Mutating a minibinder against a bacterial sugar transferase

An arginine on one of the target's helices stood out at the binding site, where it met an aspartate, a tyrosine and a methionine of the starting binder. The target was 3-deoxy-D-manno-octulosonic acid transferase from Acidithiobacillales, and the binder was a helical protein of 70 residues. All structures and outcomes here were computed, and none was confirmed by experiment.

Target sequence: MDICERFKEFRDRGRLVVYFPNTHTGEEPEAYAVFLALMRVRMGLMVLAPDQEERYEPIYREAIKYHLQTIRHSRLFTSFVPIKTRVYFVETAAVRDAFYGCADFCVPGGSLVGGAVDLAGPIQADCPIVLGPAANDGASKALVAAGGALQADSIAAIPELAKTWLSDPQAARDAARKARDWWQNR

Starting binder sequence: DDDDDEDDEELFNQLVEAIRNGDDDVEELMEEVMDRMSDKTILKRMMRLDPDDRADLLEVYEDVAERRDQ

That arginine, Arg40, shared its helix with target residues Tyr32, Ala33 and Leu36, and a second patch ran from Lys65 to Leu68. The binder covered both mainly with its third and fourth helices. Each candidate added one mutation to the running best, initially the starting design, and was compared with it.

The first candidate carried Ala65Arg, in the binder's fourth helix, where the alanine only grazed target Met39 and Arg40. It was expected to be a weaker binder and was dropped. No reliable bound arrangement emerged, but a long, positive side chain may have been both crowded and repelled beside Arg40.

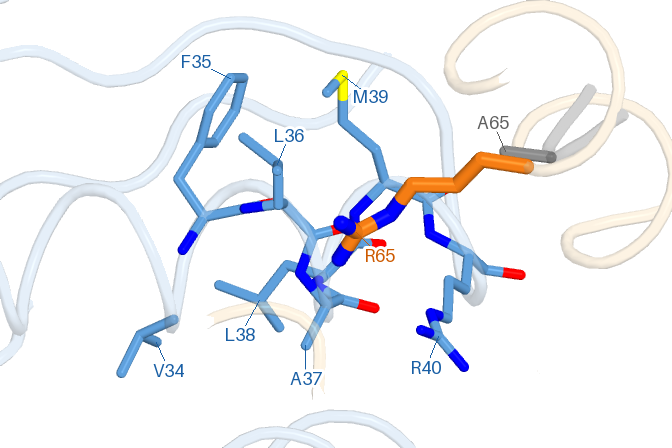
Ala65Arg is overlaid on the earlier pose near target Met39 and Arg40, with the old side chain gray, the new one orange and target residues blue. Only one of the repeated predictions is pictured each time, with dashes for its possible hydrogen bonds; the discussion ignores those that don't recur across predictions.

Tyr61His changed a fourth-helix tyrosine that lay against target Leu36 and hydrogen-bonded to its backbone and to Arg40. The prediction was for a weaker binder, so the tyrosine stayed. The variant could not be placed with confidence. Histidine, being shorter, probably could not reach the same partners while covering the leucine.

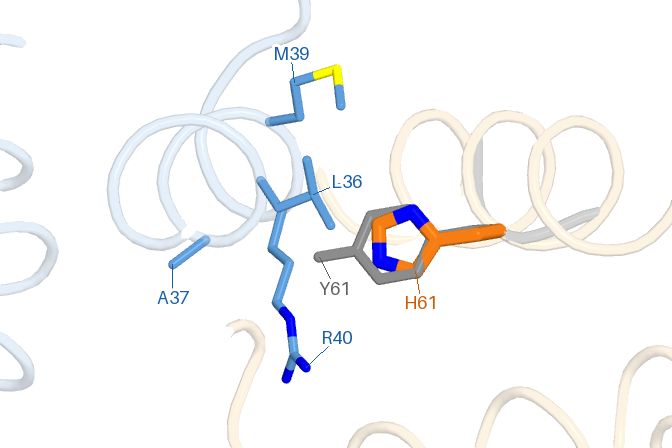
Tyr61His is overlaid on the earlier pose beside target Leu36, Met39 and Arg40.

Near the end of the same helix, Asp69Ser replaced an aspartate that brushed target Val41, Arg42 and Met43. This candidate was expected to be a stronger binder and became the running best. The serine touched those residues lightly, along with Met39 and Arg40. Such faint contacts did not explain the gain, though a small neutral group may have been easier to accommodate than a charged one.

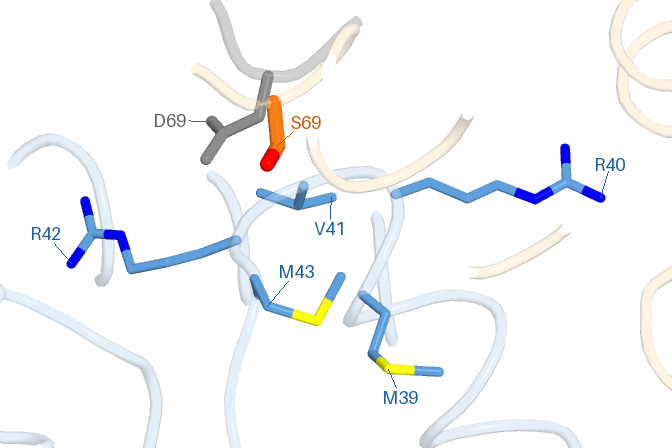
Asp69Ser is shown with the target stretch from Met39 to Met43.

Gln14Arg altered the binder's first helix, where the glutamine had no lasting contact with the target. Predicted binding was about the same, and the mutation was not kept. The arginine found no steady partner either, presumably because it lay too far from the interface.

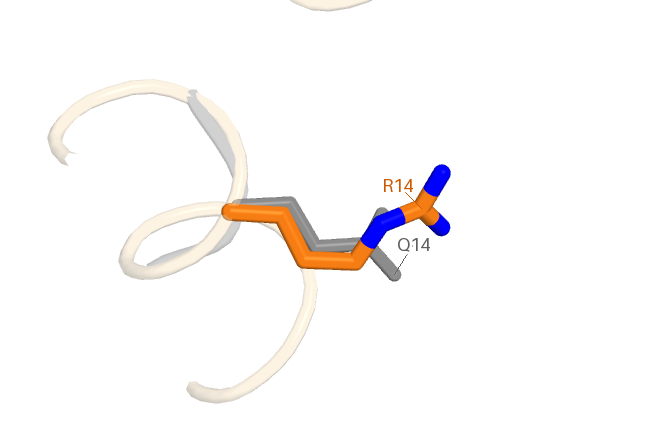
Gln14Arg is shown with no target residue close enough to draw.

Arg54Glu reversed the charge of a fourth-helix residue that hydrogen-bonded to the backbone of target Lys65. A far weaker binder was expected, and the arginine was retained. The modelled complex was uncertain, but chemistry suggested a cause: arginine can donate a hydrogen bond to a backbone carbonyl, whereas a charged glutamate cannot.

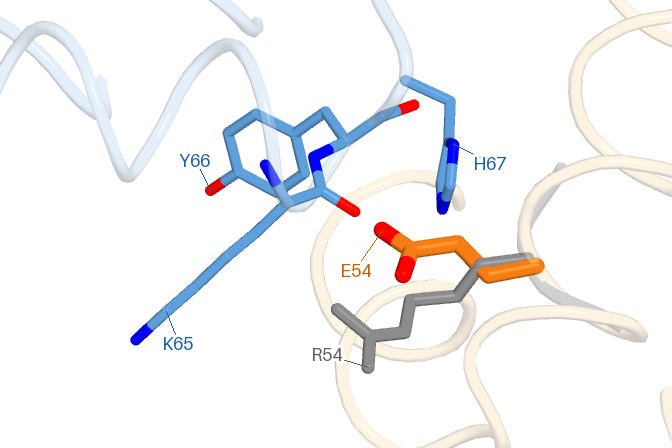
Arg54Glu is overlaid on the earlier pose next to target Lys65, Tyr66 and His67.

In the same helix, Glu62Val exchanged a glutamate that formed a salt bridge with target Arg86. The candidate was expected to be a weaker binder and was set aside. Its position on the target was unresolved. A short, uncharged valine cannot pair with arginine, so losing the bridge was the likely cost.

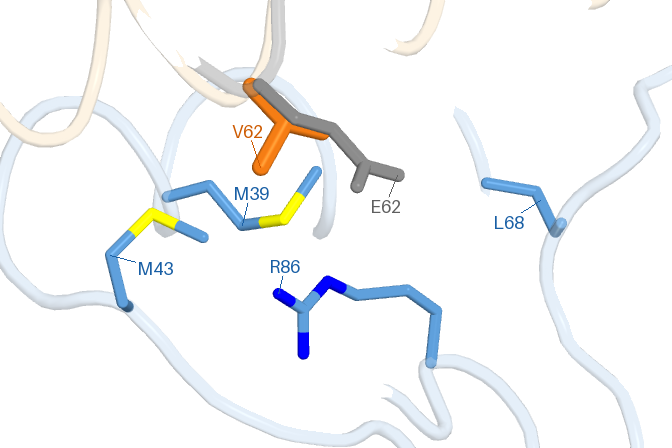
Glu62Val is shown among target Met39, Met43, Leu68 and Arg86.

Met46Glu fell in the third helix, where the methionine rested against target Tyr66. This was predicted to be a much weaker binder, leaving the running best unchanged. No dependable pose was found. Methionine fits well against an aromatic ring, while glutamate would probably have had to shed water there without gaining a charged partner.

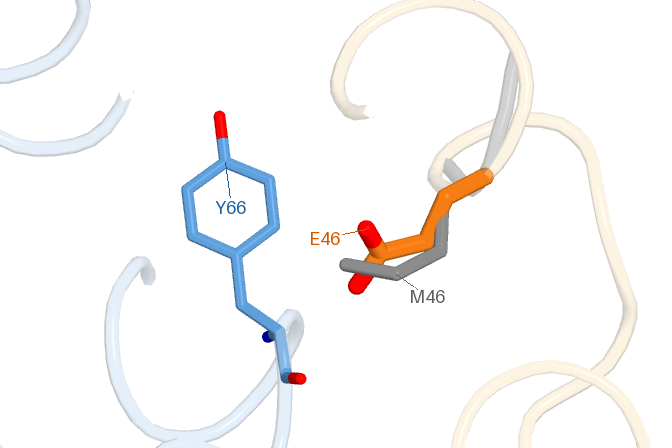
Met46Glu is overlaid on the earlier pose beside target Tyr66.

Ala55Lys lengthened a fourth-helix side chain that sat against target His67. The candidate was expected to bind about as well as the running best and was not adopted. Lysine kept the His67 contact, and binder Glu62 gained one with target Met39. The position apparently had room for a longer residue but little use for it.

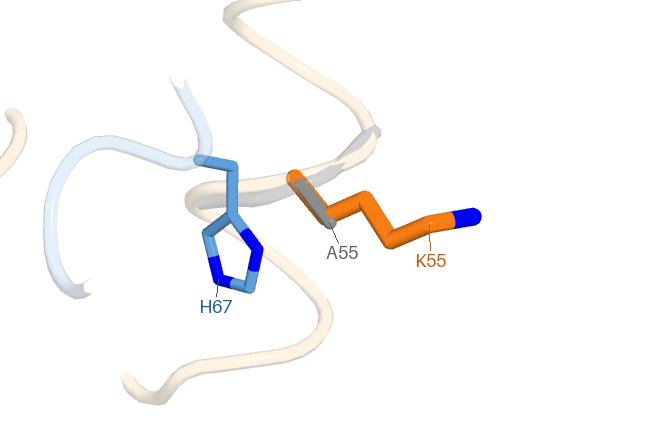
Ala55Lys is shown next to target His67.

Asp39Asn concerned a third-helix aspartate that touched target Leu36 and Ala37 and made a salt bridge with Arg40. The result was expected to be a weaker binder, so the aspartate remained. The new contacts could not be read reliably. Since asparagine has nearly the same shape, the missing negative charge was the most plausible cause.

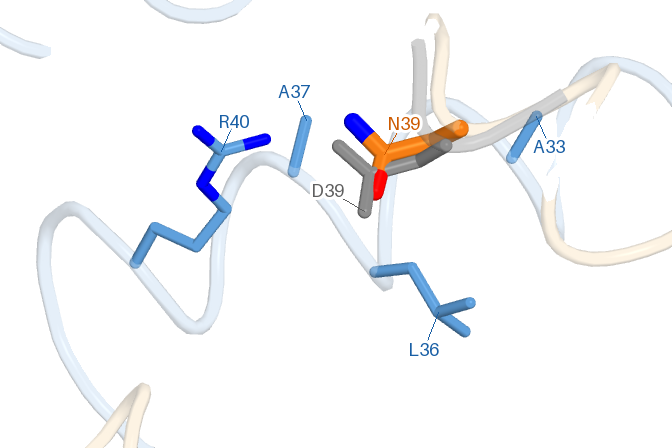
Asp39Asn is shown with target Ala33, Leu36, Ala37 and Arg40.

In the second helix, Met34Tyr replaced a methionine that leaned on target Arg40 and hydrogen-bonded to it through its own backbone. The prediction pointed to a far weaker binder, and the candidate was discarded. It had no convincing placement on the target. A bulky, rigid ring may have disturbed Arg40 and the binder residues gathered around it.

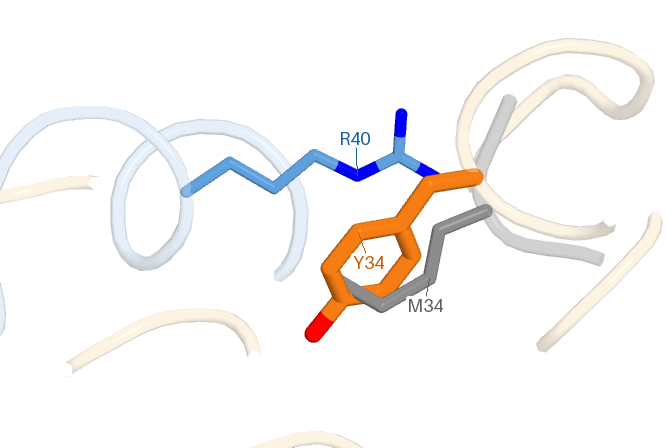
Met34Tyr is shown beside target Arg40.

One residue along, Asp35Ser removed the charge from an aspartate with no consistent target contact. Expected binding was essentially unchanged, and the running best stood. The serine likewise made no regular contact.

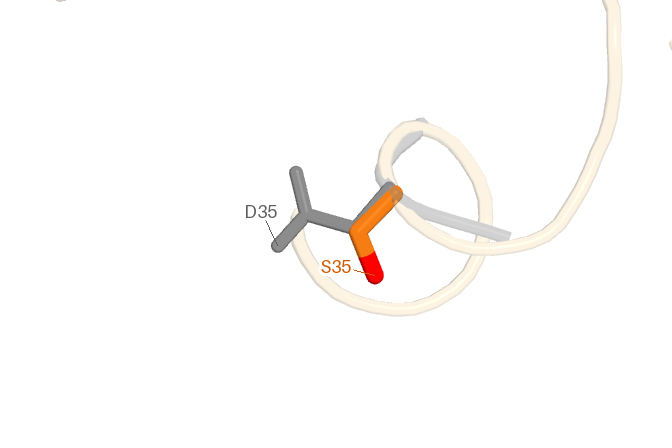
Asp35Ser is shown with no target residue within drawing range.

Asp35Tyr put a large aromatic residue in place of that same unengaged aspartate. This candidate was expected to be neither a stronger nor a weaker binder and was also left behind. Tyrosine did not settle against the target. With small, large and charged residues faring alike, the side chain probably pointed away from the interface.

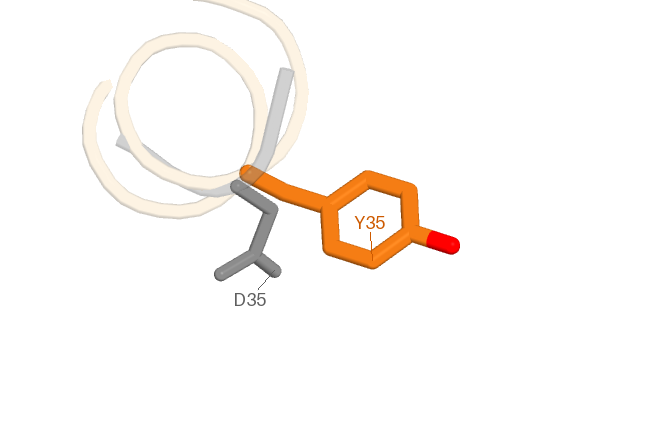
Asp35Tyr is shown with no target residue near enough to include.

Pro51Asp came early in the fourth helix, where the proline's backbone hydrogen-bonded to target His67. The candidate was expected to be a far stronger binder, and the mutation joined Asp69Ser in the running best. Aspartate preserved the backbone bond and added a side-chain hydrogen bond to His67, while binder Ser69 settled against target Arg42. A carboxylate is a good acceptor for a histidine ring's NH group, which probably accounted for much of the gain.

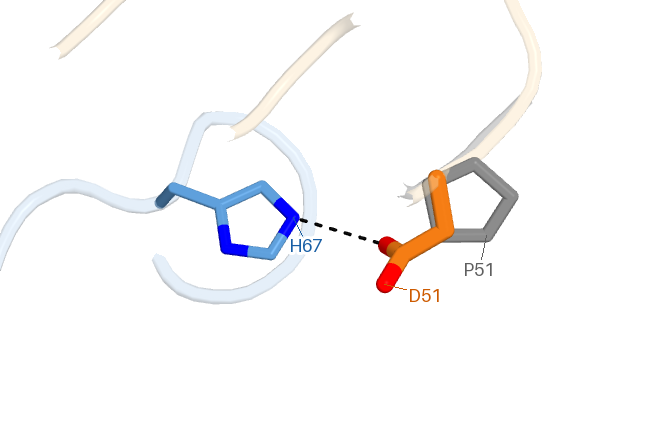
Pro51Asp is shown next to target His67.

Leu58Met swapped one nonpolar residue for another in the fourth helix, where the leucine contacted target His67 and Leu68. A stronger binder was predicted, and this mutation was carried forward too. Methionine kept those contacts and also reached target Leu36 and Tyr66, so its longer, flexible chain seemed to bridge the two patches. Elsewhere in the binder, Asp39 gained contact with target Ala33, Met34 lost its backbone bond to target Arg40, and Arg68 came close to that arginine's like charge.

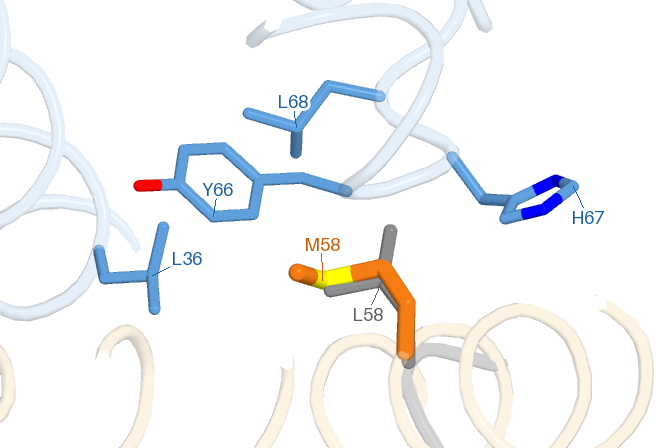
Leu58Met is shown among target Leu36, Tyr66, His67 and Leu68.

Ala55Lys was then tried on this updated running best, in which the alanine still lay against target His67. Binding was expected to stay about level, and the alanine was kept. Lysine again touched His67, suggesting that the nearby mutations had created no new role for it.

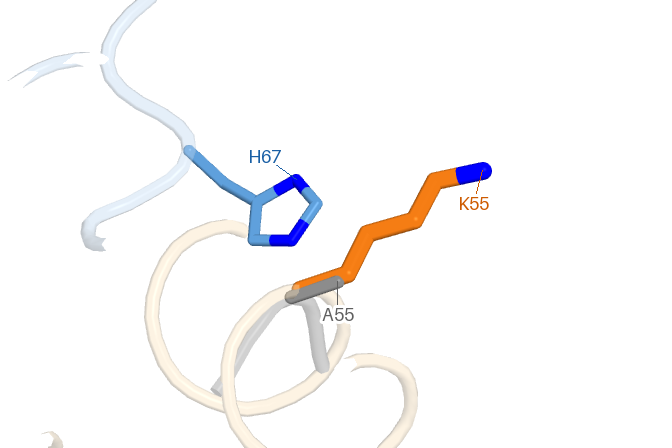
Ala55Lys is shown beside target His67.

Met58Tyr replaced the newly introduced methionine, which spanned target Leu36, Tyr66, His67 and Leu68. This candidate was expected to be a weaker binder and was not retained. Tyrosine touched only His67 and Leu68. Binder Met46 lost target Tyr66, and binder Asp51 lost its backbone bond to His67. Meanwhile, binder Arg54 gained contact with His67, and binder Glu62 traded target Met39 for Met43. The stiff ring probably could not follow methionine's path and shifted its neighbours instead.

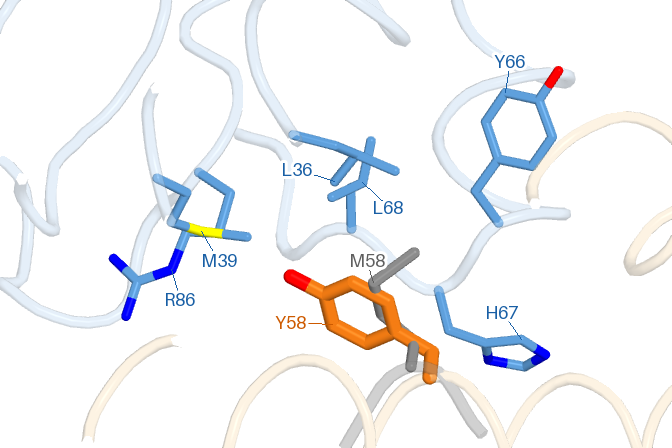
Met58Tyr is shown with target Leu36, Met39, Tyr66, His67, Leu68 and Arg86.

The best design overall combined Pro51Asp, Leu58Met and Asp69Ser. It was expected to be a far stronger binder than the starting design, and its interface was predicted with confidence.

Final binder sequence: DDDDDEDDEELFNQLVEAIRNGDDDVEELMEEVMDRMSDKTILKRMMRLDDDDRADLMEVYEDVAERRSQ

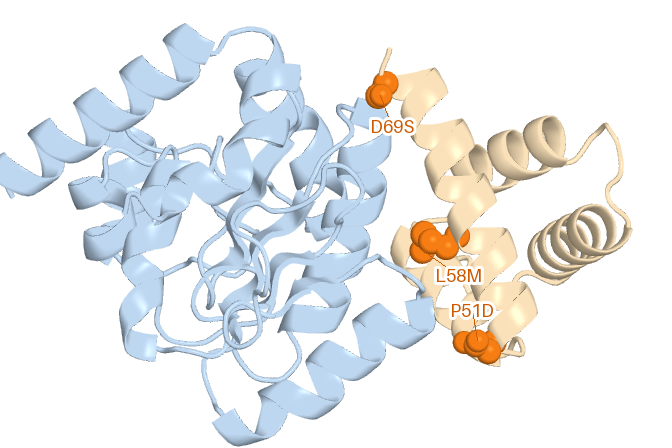
The final complex is shown with the target pale blue, the binder pale orange, and the side chains of Asp51, Met58 and Ser69 as orange spheres.

Around target Arg40 and Leu36, the predictions favored a binder with a negative charge at position 39, a flexible methionine at 34 and a tyrosine at 61 long enough to pack and hydrogen-bond at once. Nearby, small neutral residues were preferred at binder positions 65 and 69. Along target Lys65 to Leu68, they favored a hydrogen-bond acceptor at binder position 51, a donor such as arginine at 54, and methionines at 46 and 58 against target Tyr66. Binder Glu62 supplied a partner for target Arg86.

The binder's Leu43 and Met47 added nonpolar packing, and its Lys40 and Glu66 formed salt bridges with target Glu30 and Arg15, respectively, although none of these was tested by mutation. Binder positions 14, 35 and 55 tolerated the changes tried without a predicted benefit. The predictions argued against aromatic bulk at binder positions 34 and 58, a shorter ring at 61, glutamate at 46 or 54, arginine at 65, and removing the charges that paired with target Arg40 and Arg86.